# Fitting an antibody Fv to a TfoX N-terminal domain

An arginine on a loop of the target was the most distinctive residue of this site, with a methionine close by and a short helix alongside. The target was a TfoX N-terminal domain-containing protein from Maricaulaceae, possibly just one domain of it, and the binder was an antibody Fv. All structures and binding effects here were inferred by computation, not observed.

Target sequence: MAYDPDLVDRMEAALVALGQRPERRRMFGGIALMIGGNMSFGTSRDELHVRVGPDQYVAALAKPGAREMDLTGRVMTGWVTVDGPSDLDDEALSAWAKMTTDFVTTLPVK

Starting Fv: VH: EVQLQQSGAELVKPGASVKLSCTASGFTLTRRDTHWVKQRPEQGLEWIGRINRKDGKTKYDPKFQGKATITADTSSNSAYLQLSSLTSEDTAVYYCSREGVVAPLEYWGQGTLVTVSA VL: DIQMTQSPSSLSASLGGKVTITCKASQDIFNFLAWYQHKPGKGPRLLIHYASYRAPGIPSRFSGSGSGRDYSFSISNLEPEDIATYYCLQYFPGDTFGGGTKLEIK

Predicted complex (target, then binder):
Amino acid sequence: MAYDPDLVDRMEAALVALGQRPERRRMFGGIALMIGGNMSFGTSRDELHVRVGPDQYVAALAKPGAREMDLTGRVMTGWVTVDGPSDLDDEALSAWAKMTTDFVTTLPVK
Amino acid sequence: EVQLQQSGAELVKPGASVKLSCTASGFTLTRRDTHWVKQRPEQGLEWIGRINRKDGKTKYDPKFQGKATITADTSSNSAYLQLSSLTSEDTAVYYCSREGVVAPLEYWGQGTLVTVSA
Amino acid sequence: DIQMTQSPSSLSASLGGKVTITCKASQDIFNFLAWYQHKPGKGPRLLIHYASYRAPGIPSRFSGSGSGRDYSFSISNLEPEDIATYYCLQYFPGDTFGGGTKLEIK
Repeated sequence: MAYDPDLVDRMEAALVALGQRPERRRMFGGIALMIGGNMSFGTSRDELHVRVGPDQYVAALAKPGAREMDLTGRVMTGWVTVDGPSDLDDEALSAWAKMTTDFVTTLPVK
Repeated sequence: EVQLQQSGAELVKPGASVKLSCTASGFTLTRRDTHWVKQRPEQGLEWIGRINRKDGKTKYDPKFQGKATITADTSSNSAYLQLSSLTSEDTAVYYCSREGVVAPLEYWGQGTLVTVSA
Repeated sequence: DIQMTQSPSSLSASLGGKVTITCKASQDIFNFLAWYQHKPGKGPRLLIHYASYRAPGIPSRFSGSGSGRDYSFSISNLEPEDIATYYCLQYFPGDTFGGGTKLEIK
């Protein structure tokens, strides 16, 4: 597994600041943060994968550094990939954390 | 306003081939896939396959490998379904559909009836 | 390959009533599930995508829910135009329809 541990700490802190109780889980060759048993965002290598859902998808794709998430050659709509996430400042990272929290908290707790 | 117009009904003999067309208008989503779906009389919907309009890559349900061939022509904004070695099992209505930005199979053609009759 | 088990295959209900249809996937499909209405002589109509999001123009009496492998679709305040066959579709990573549910209104 290849990921930036300091980035994971920052991601977790951003979710905690939003009132969430994230749990870490190994996924996608890296670490994902779960909210109520649902994946929110995660990181592997030099990528951040953010679950934003269908209502936020177009807006999320328009943000700097965002692109479609491709899994096994098929676009995974409702998710975006952000390259170089360790270079994001805290405000930008918190904005991504808010987007995924806004969607994931609408899902049933598992 | 997105519209998918399919070619007209076909009456064909067993063992022949047929090529159905689906032309989109009012549509700018060139990156999204076009799908083909089969419905036999009194049966449910069966997914046949899809084609990615950008790179031309296809994916088929295993039941239709060797039976169905999906192609696209970007210049005419059209997709095609060719069915080969027709049998009575191929008598059905065939629908084309296109994905939306976030939704699957959002836009649908009116359907094309293919009747295979000896 | 992902299998979709849709239940029931048919049902009958009264005008103004409520019906619920379920689809179970053979594995987690991460809310990549849609619901369609299909009437004879017309192309299918998208009702719900991403498990619970209504397509544009779809009345709120149509609703969807679920996650993981288990998904539900409901129609409340049934109207005569709701006579149709309803299908779920799993659309990532593959594309698989459920077997369909024929709705009759008595």

Numbering is sequential along each chain. Antibody residues are marked VH or VL, and unmarked residues are the target's. At the start, the loop arginine, R74, formed salt bridges with VH E99 and VL D95. VL F32 and VL F92 lay against M76, while VH V102, VL Y50 and VL Y53 gathered around P54 on the helix. Each step tested a mutation against the baseline, meaning the best design up to then.

## The CDR1 loops and the charged contacts

Step 1 was VL D28N, in CDR-L1, where the aspartate formed a salt bridge with K110. Computed binding went down sharply, and the variant could not be placed reliably on the target. Asparagine has a similar shape but no charge, so the lost attraction probably mattered in this baseline.

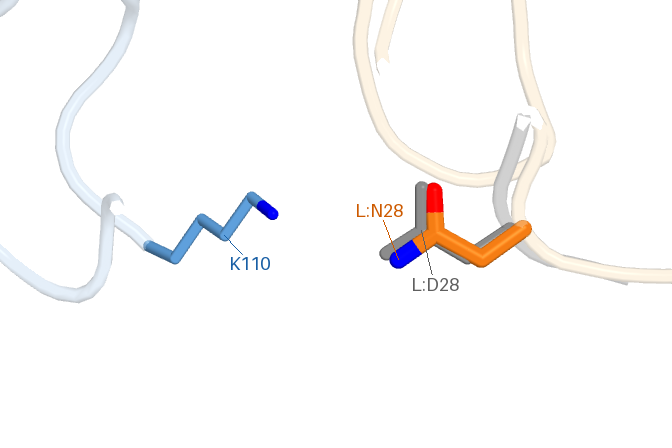
VL D28N laid onto the earlier design's pose near K110, with the old side chain gray, the new one orange and target residues blue. The close-ups each come from a single predicted structure, whose polar contacts are dashed; the description keeps to bonds found in a majority of the models.

Step 2, VH R31K, changed a CDR-H1 arginine that had no lasting contact with the target. Computed binding went up, and this became the baseline. The lysine made no lasting contact either, but VH R53 gained a salt bridge with E68. Any benefit was presumably indirect, perhaps through the arrangement of neighboring loops.

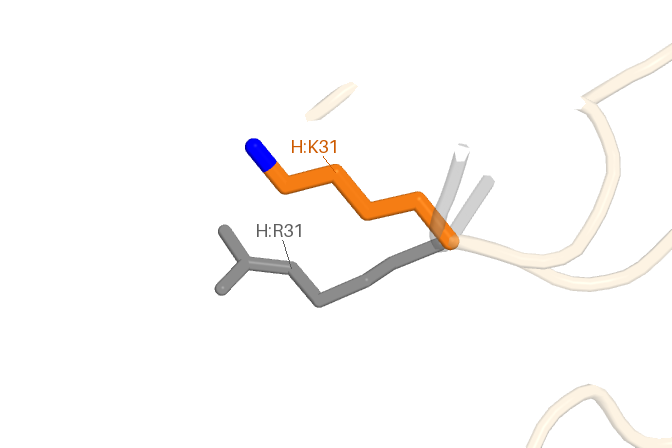
VH R31K, with no target residue near enough to be drawn.

In step 3, VL D95Q replaced the CDR-L3 aspartate that paired with R74. The result was a steep drop in computed binding, with no dependable model of the complex. Glutamine can hydrogen bond but cannot balance a positive charge, which suggested that R74 needed an acid here.

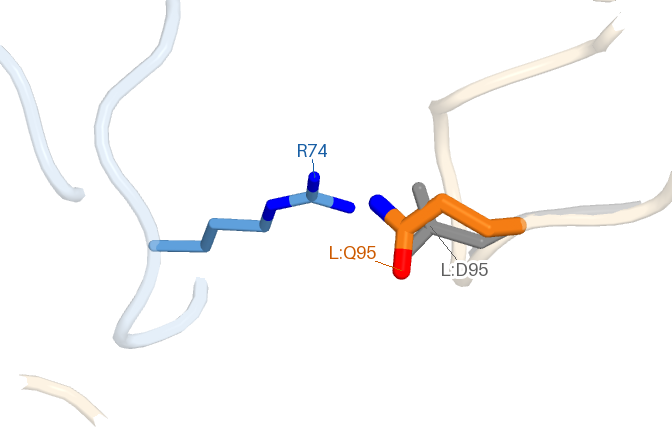
VL D95Q laid onto the earlier design's pose, beside R74.

Step 4 tried VH H35W at a CDR-H1 histidine that only grazed R74. Computed binding went far down, and no convincing bound arrangement emerged. This position usually faces the junction of VH and VL, so the much larger indole may have crowded the space that received R74.

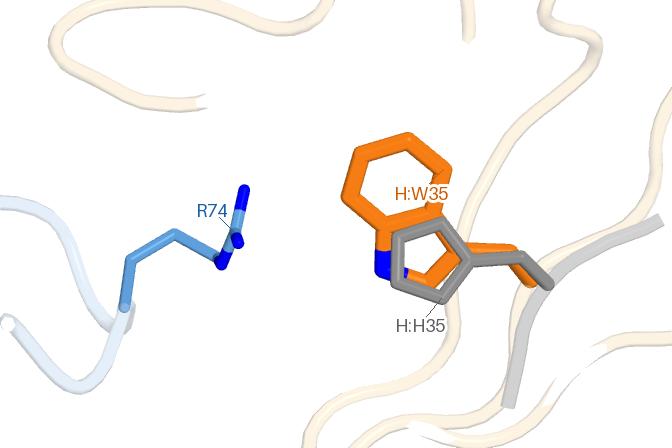
VH H35W, shown with R74.

Step 5 was VH R53P, at the CDR-H2 arginine now paired with E68. Computed binding stayed about level, and the baseline was kept. Proline made no persistent contact. Elsewhere, VH V101 settled against Y57, and VL F30 lost a backbone hydrogen bond to R51. The VH R53 salt bridge therefore looked dispensable or easily offset, making it a doubtful explanation for step 2.

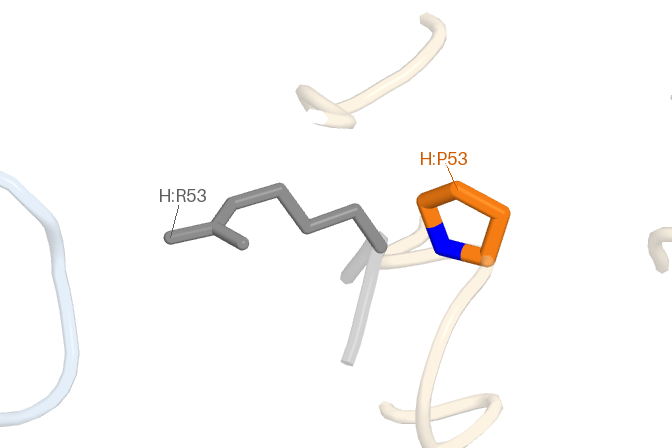
VH R53P with the old binder laid onto the new pose and no target residue within drawing range.

## The helix and the R74 loop

Step 6, VL Y53R, altered a CDR-L2 tyrosine that rested on P54, D55 and F103. Computed binding went down. The arginine still touched P54 and formed a salt bridge with D55, but it lost F103. A broad ring apparently suited this surface better than a flexible charged chain, even one that found a partner.

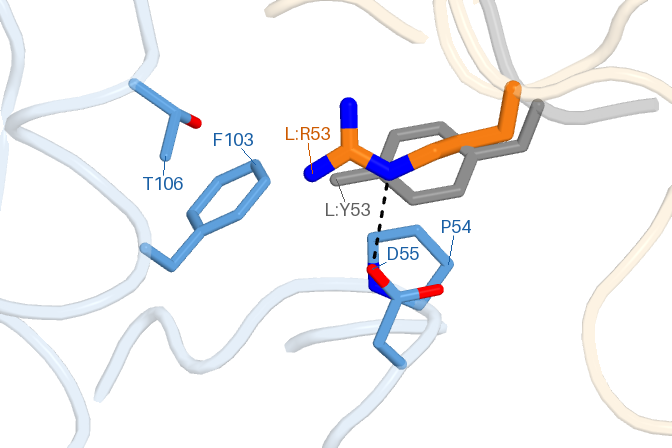
VL Y53R among P54, D55, F103 and T106.

Step 7 shortened the CDR-H3 acid that bridged to R74, through VH E99D. Up went computed binding, and the mutation was carried forward. Aspartate kept the salt bridge, although VL Y91 lost its backbone hydrogen bond to R74, VL F92 came away from R74, and VL S67 left P108. Those losses do not explain a gain. Possibly the shorter side chain held the same charge in place with less flexibility.

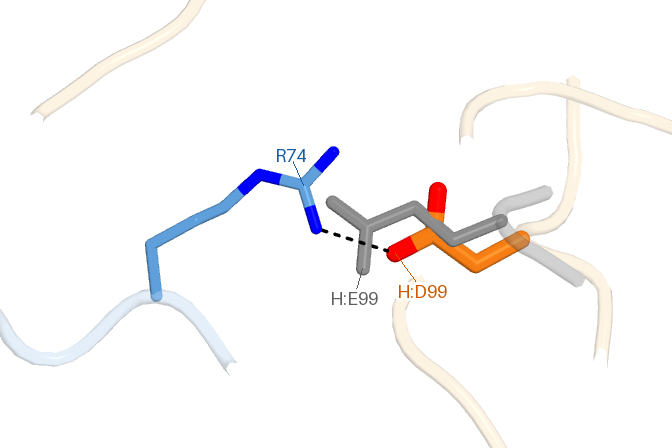
VH E99D next to R74.

In step 8, VL F32Y added a hydroxyl to a CDR-L1 ring that lay against M76 and W79. Computed binding went up, giving a new baseline. Tyrosine kept the M76 contact, no longer leaned on W79, and hydrogen bonded to the backbone of T77. That bond likely helped fix the ring against the loop. Meanwhile VL Y50 left F103 and VL D28 lost its bridge to K110, so the pairing from step 1 was not needed in every background.

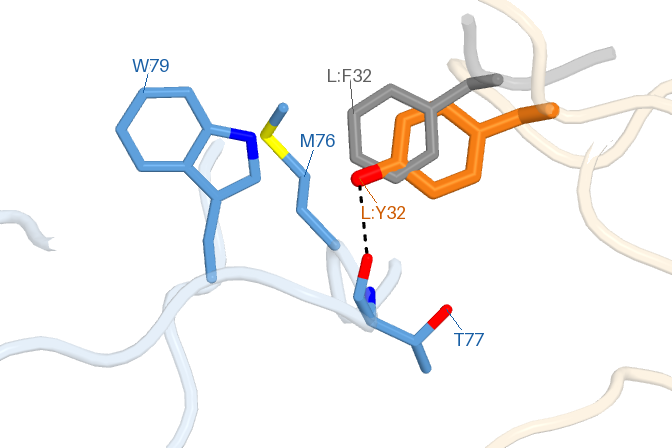
VL F32Y with M76, T77 and W79.

Step 9 was VL F92T, at the CDR-L3 phenylalanine that also covered M76. Computed binding went down heavily. Threonine merely brushed R74 and no longer packed against M76. Methionine sits well against aromatic rings, and a small polar side chain probably left too much of it uncovered.

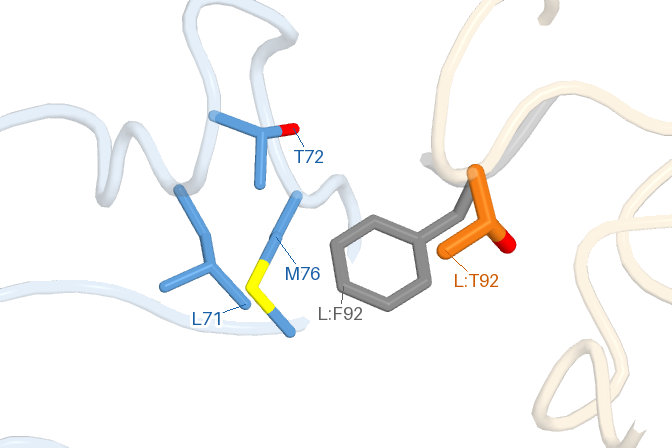
VL F92T near L71, T72 and M76.

## The rim and the helical patch

Step 10, VL N31E, put an acid at a CDR-L1 position that had no regular target partner. Computed binding hardly moved, and the mutation was not kept. The glutamate formed salt bridges with R51 and K110, VH H35 gained a hydrogen bond to R74, and VL Y50 returned to F103. However, VH R32 lost a bridge to E68. That loss, together with the cost of stripping water from charged groups, may have cancelled the gains.

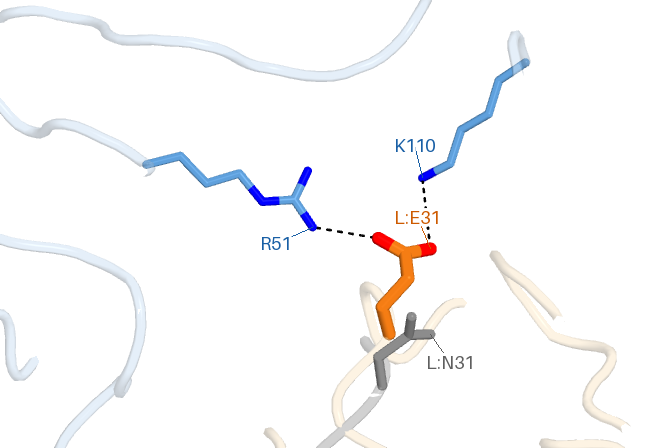
VL N31E with R51 and K110.

Step 11 enlarged a CDR-H3 valine that leaned on Y57, using VH V101I. Computed binding was essentially unchanged, so valine stayed. Isoleucine touched the same tyrosine, and VL Y50 regained F103. Either branched hydrophobic residue seemed adequate, with the extra carbon finding no new partner.

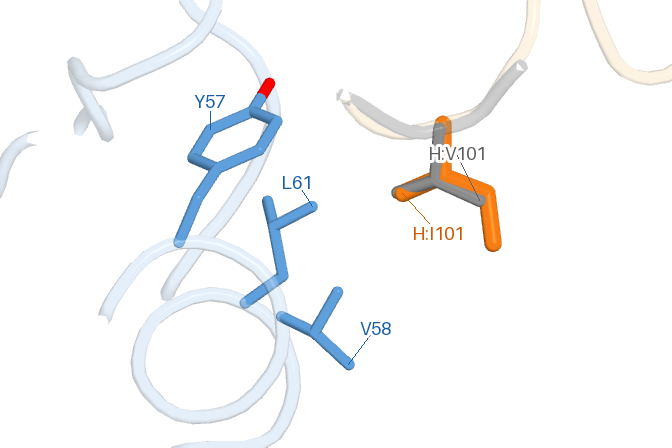
VH V101I beside Y57, V58 and L61.

For step 12, VL Y53V replaced the CDR-L2 tyrosine, which by then touched P54 and D55. Computed binding went down. Valine reached only P54, and neighboring VL Y50 lost a hydrogen bond to R51. Taken with step 6, this suggested that the broad tyrosine ring covered the helix in a way that neither a charge partner nor a small hydrophobic group could match.

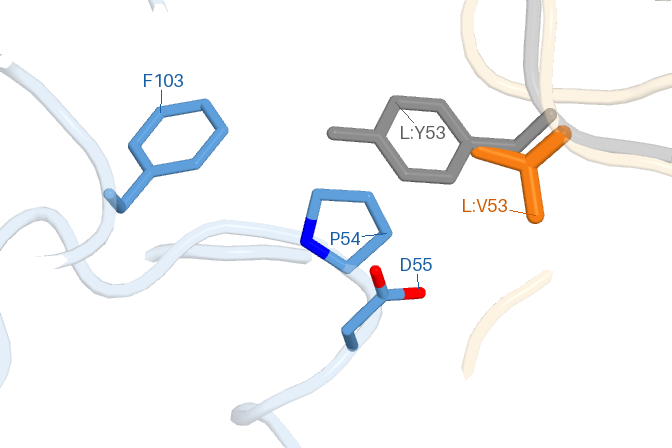
VL Y53V with P54, D55 and F103.

## CDR-L3 around R74

Step 13 was VL D95W, at the aspartate bridging to R74. Computed binding went down by a wide margin. The Fv was modelled in a different position, with the tryptophan making no sustained contact. An indole can stack on arginine, but here it evidently could not stand in for the charge, and its bulk may have added to the problem.

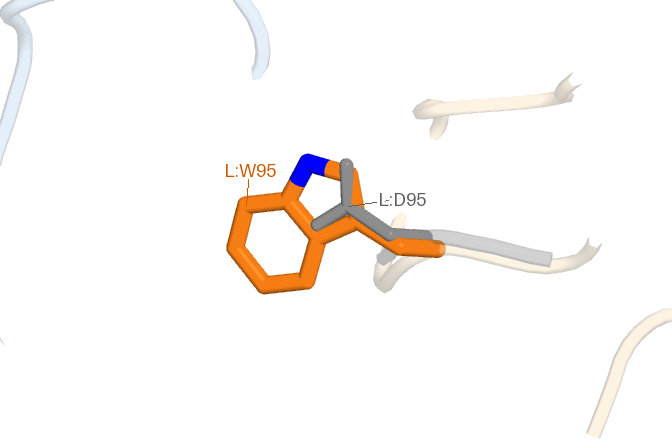
VL D95W with the old binder laid onto the new pose, where no target residue is close enough to show.

Step 14, VL D95T, exchanged that same R74 partner for a residue of similar size. Computed binding went down steeply. Threonine only skimmed R74, and a restored contact between VL Y50 and F103 did not compensate. Since glutamine, tryptophan and threonine differ so much in shape, the missing negative charge was the likeliest shared cause.

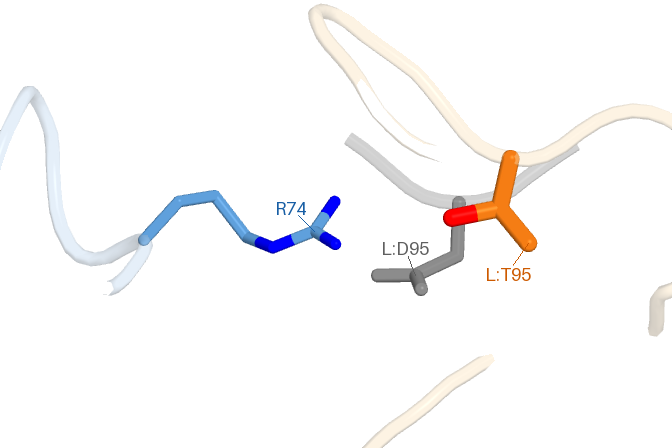
VL D95T facing R74.

In step 15, VL Y91K changed a CDR-L3 tyrosine that only lightly touched R74 and T77. Computed binding went down drastically, leaving no trustworthy placement of the Fv. Lysine may have repelled R74 or competed for its acidic partners, and the lost ring may have supported the surrounding loops. This mutation alone could not separate those possibilities.

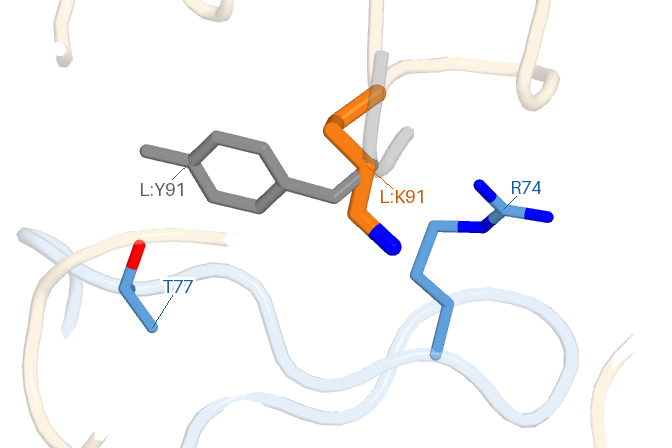
VL Y91K with R74 and T77.

## What the site favored

The best design was the baseline from step 8, carrying VH R31K + VH E99D + VL F32Y. Its computed binding was far above that of the start, and its interface was predicted with confidence.

Final Fv: VH: EVQLQQSGAELVKPGASVKLSCTASGFTLTKRDTHWVKQRPEQGLEWIGRINRKDGKTKYDPKFQGKATITADTSSNSAYLQLSSLTSEDTAVYYCSRDGVVAPLEYWGQGTLVTVSA VL: DIQMTQSPSSLSASLGGKVTITCKASQDIFNYLAWYQHKPGKGPRLLIHYASYRAPGIPSRFSGSGSGRDYSFSISNLEPEDIATYYCLQYFPGDTFGGGTKLEIK

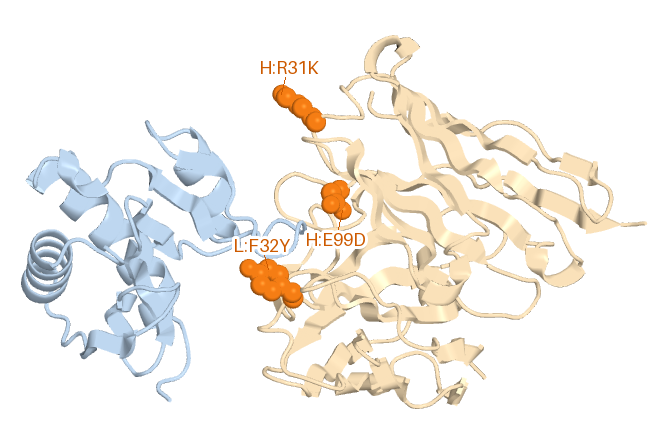
The whole final complex, with the target pale blue, the binder pale orange and side chains that differ from the start as orange spheres.

The predictions favored acids around R74, with aspartate at VL 95 and aspartate over glutamate at VH 99. They favored aromatic cover for M76, from phenylalanine at VL 92 and a tyrosine at VL 32 that also reached the T77 backbone. On the helix, tyrosine suited VL 53 against P54 and D55, while valine or isoleucine served at VH 101 against Y57. Away from direct contact, lysine was preferred to arginine at VH 31, and VL 28 did better as aspartate in the one background tested.

The predictions argued against neutralizing VL D95, adding bulk at VH H35, putting lysine at VL 91, or giving up the rings at VL 53 and VL 92. New salt bridges at the rim did not improve computed binding. What the models rewarded was acidic partners for R74, with aromatic rings fitted to the loop and helix beside it.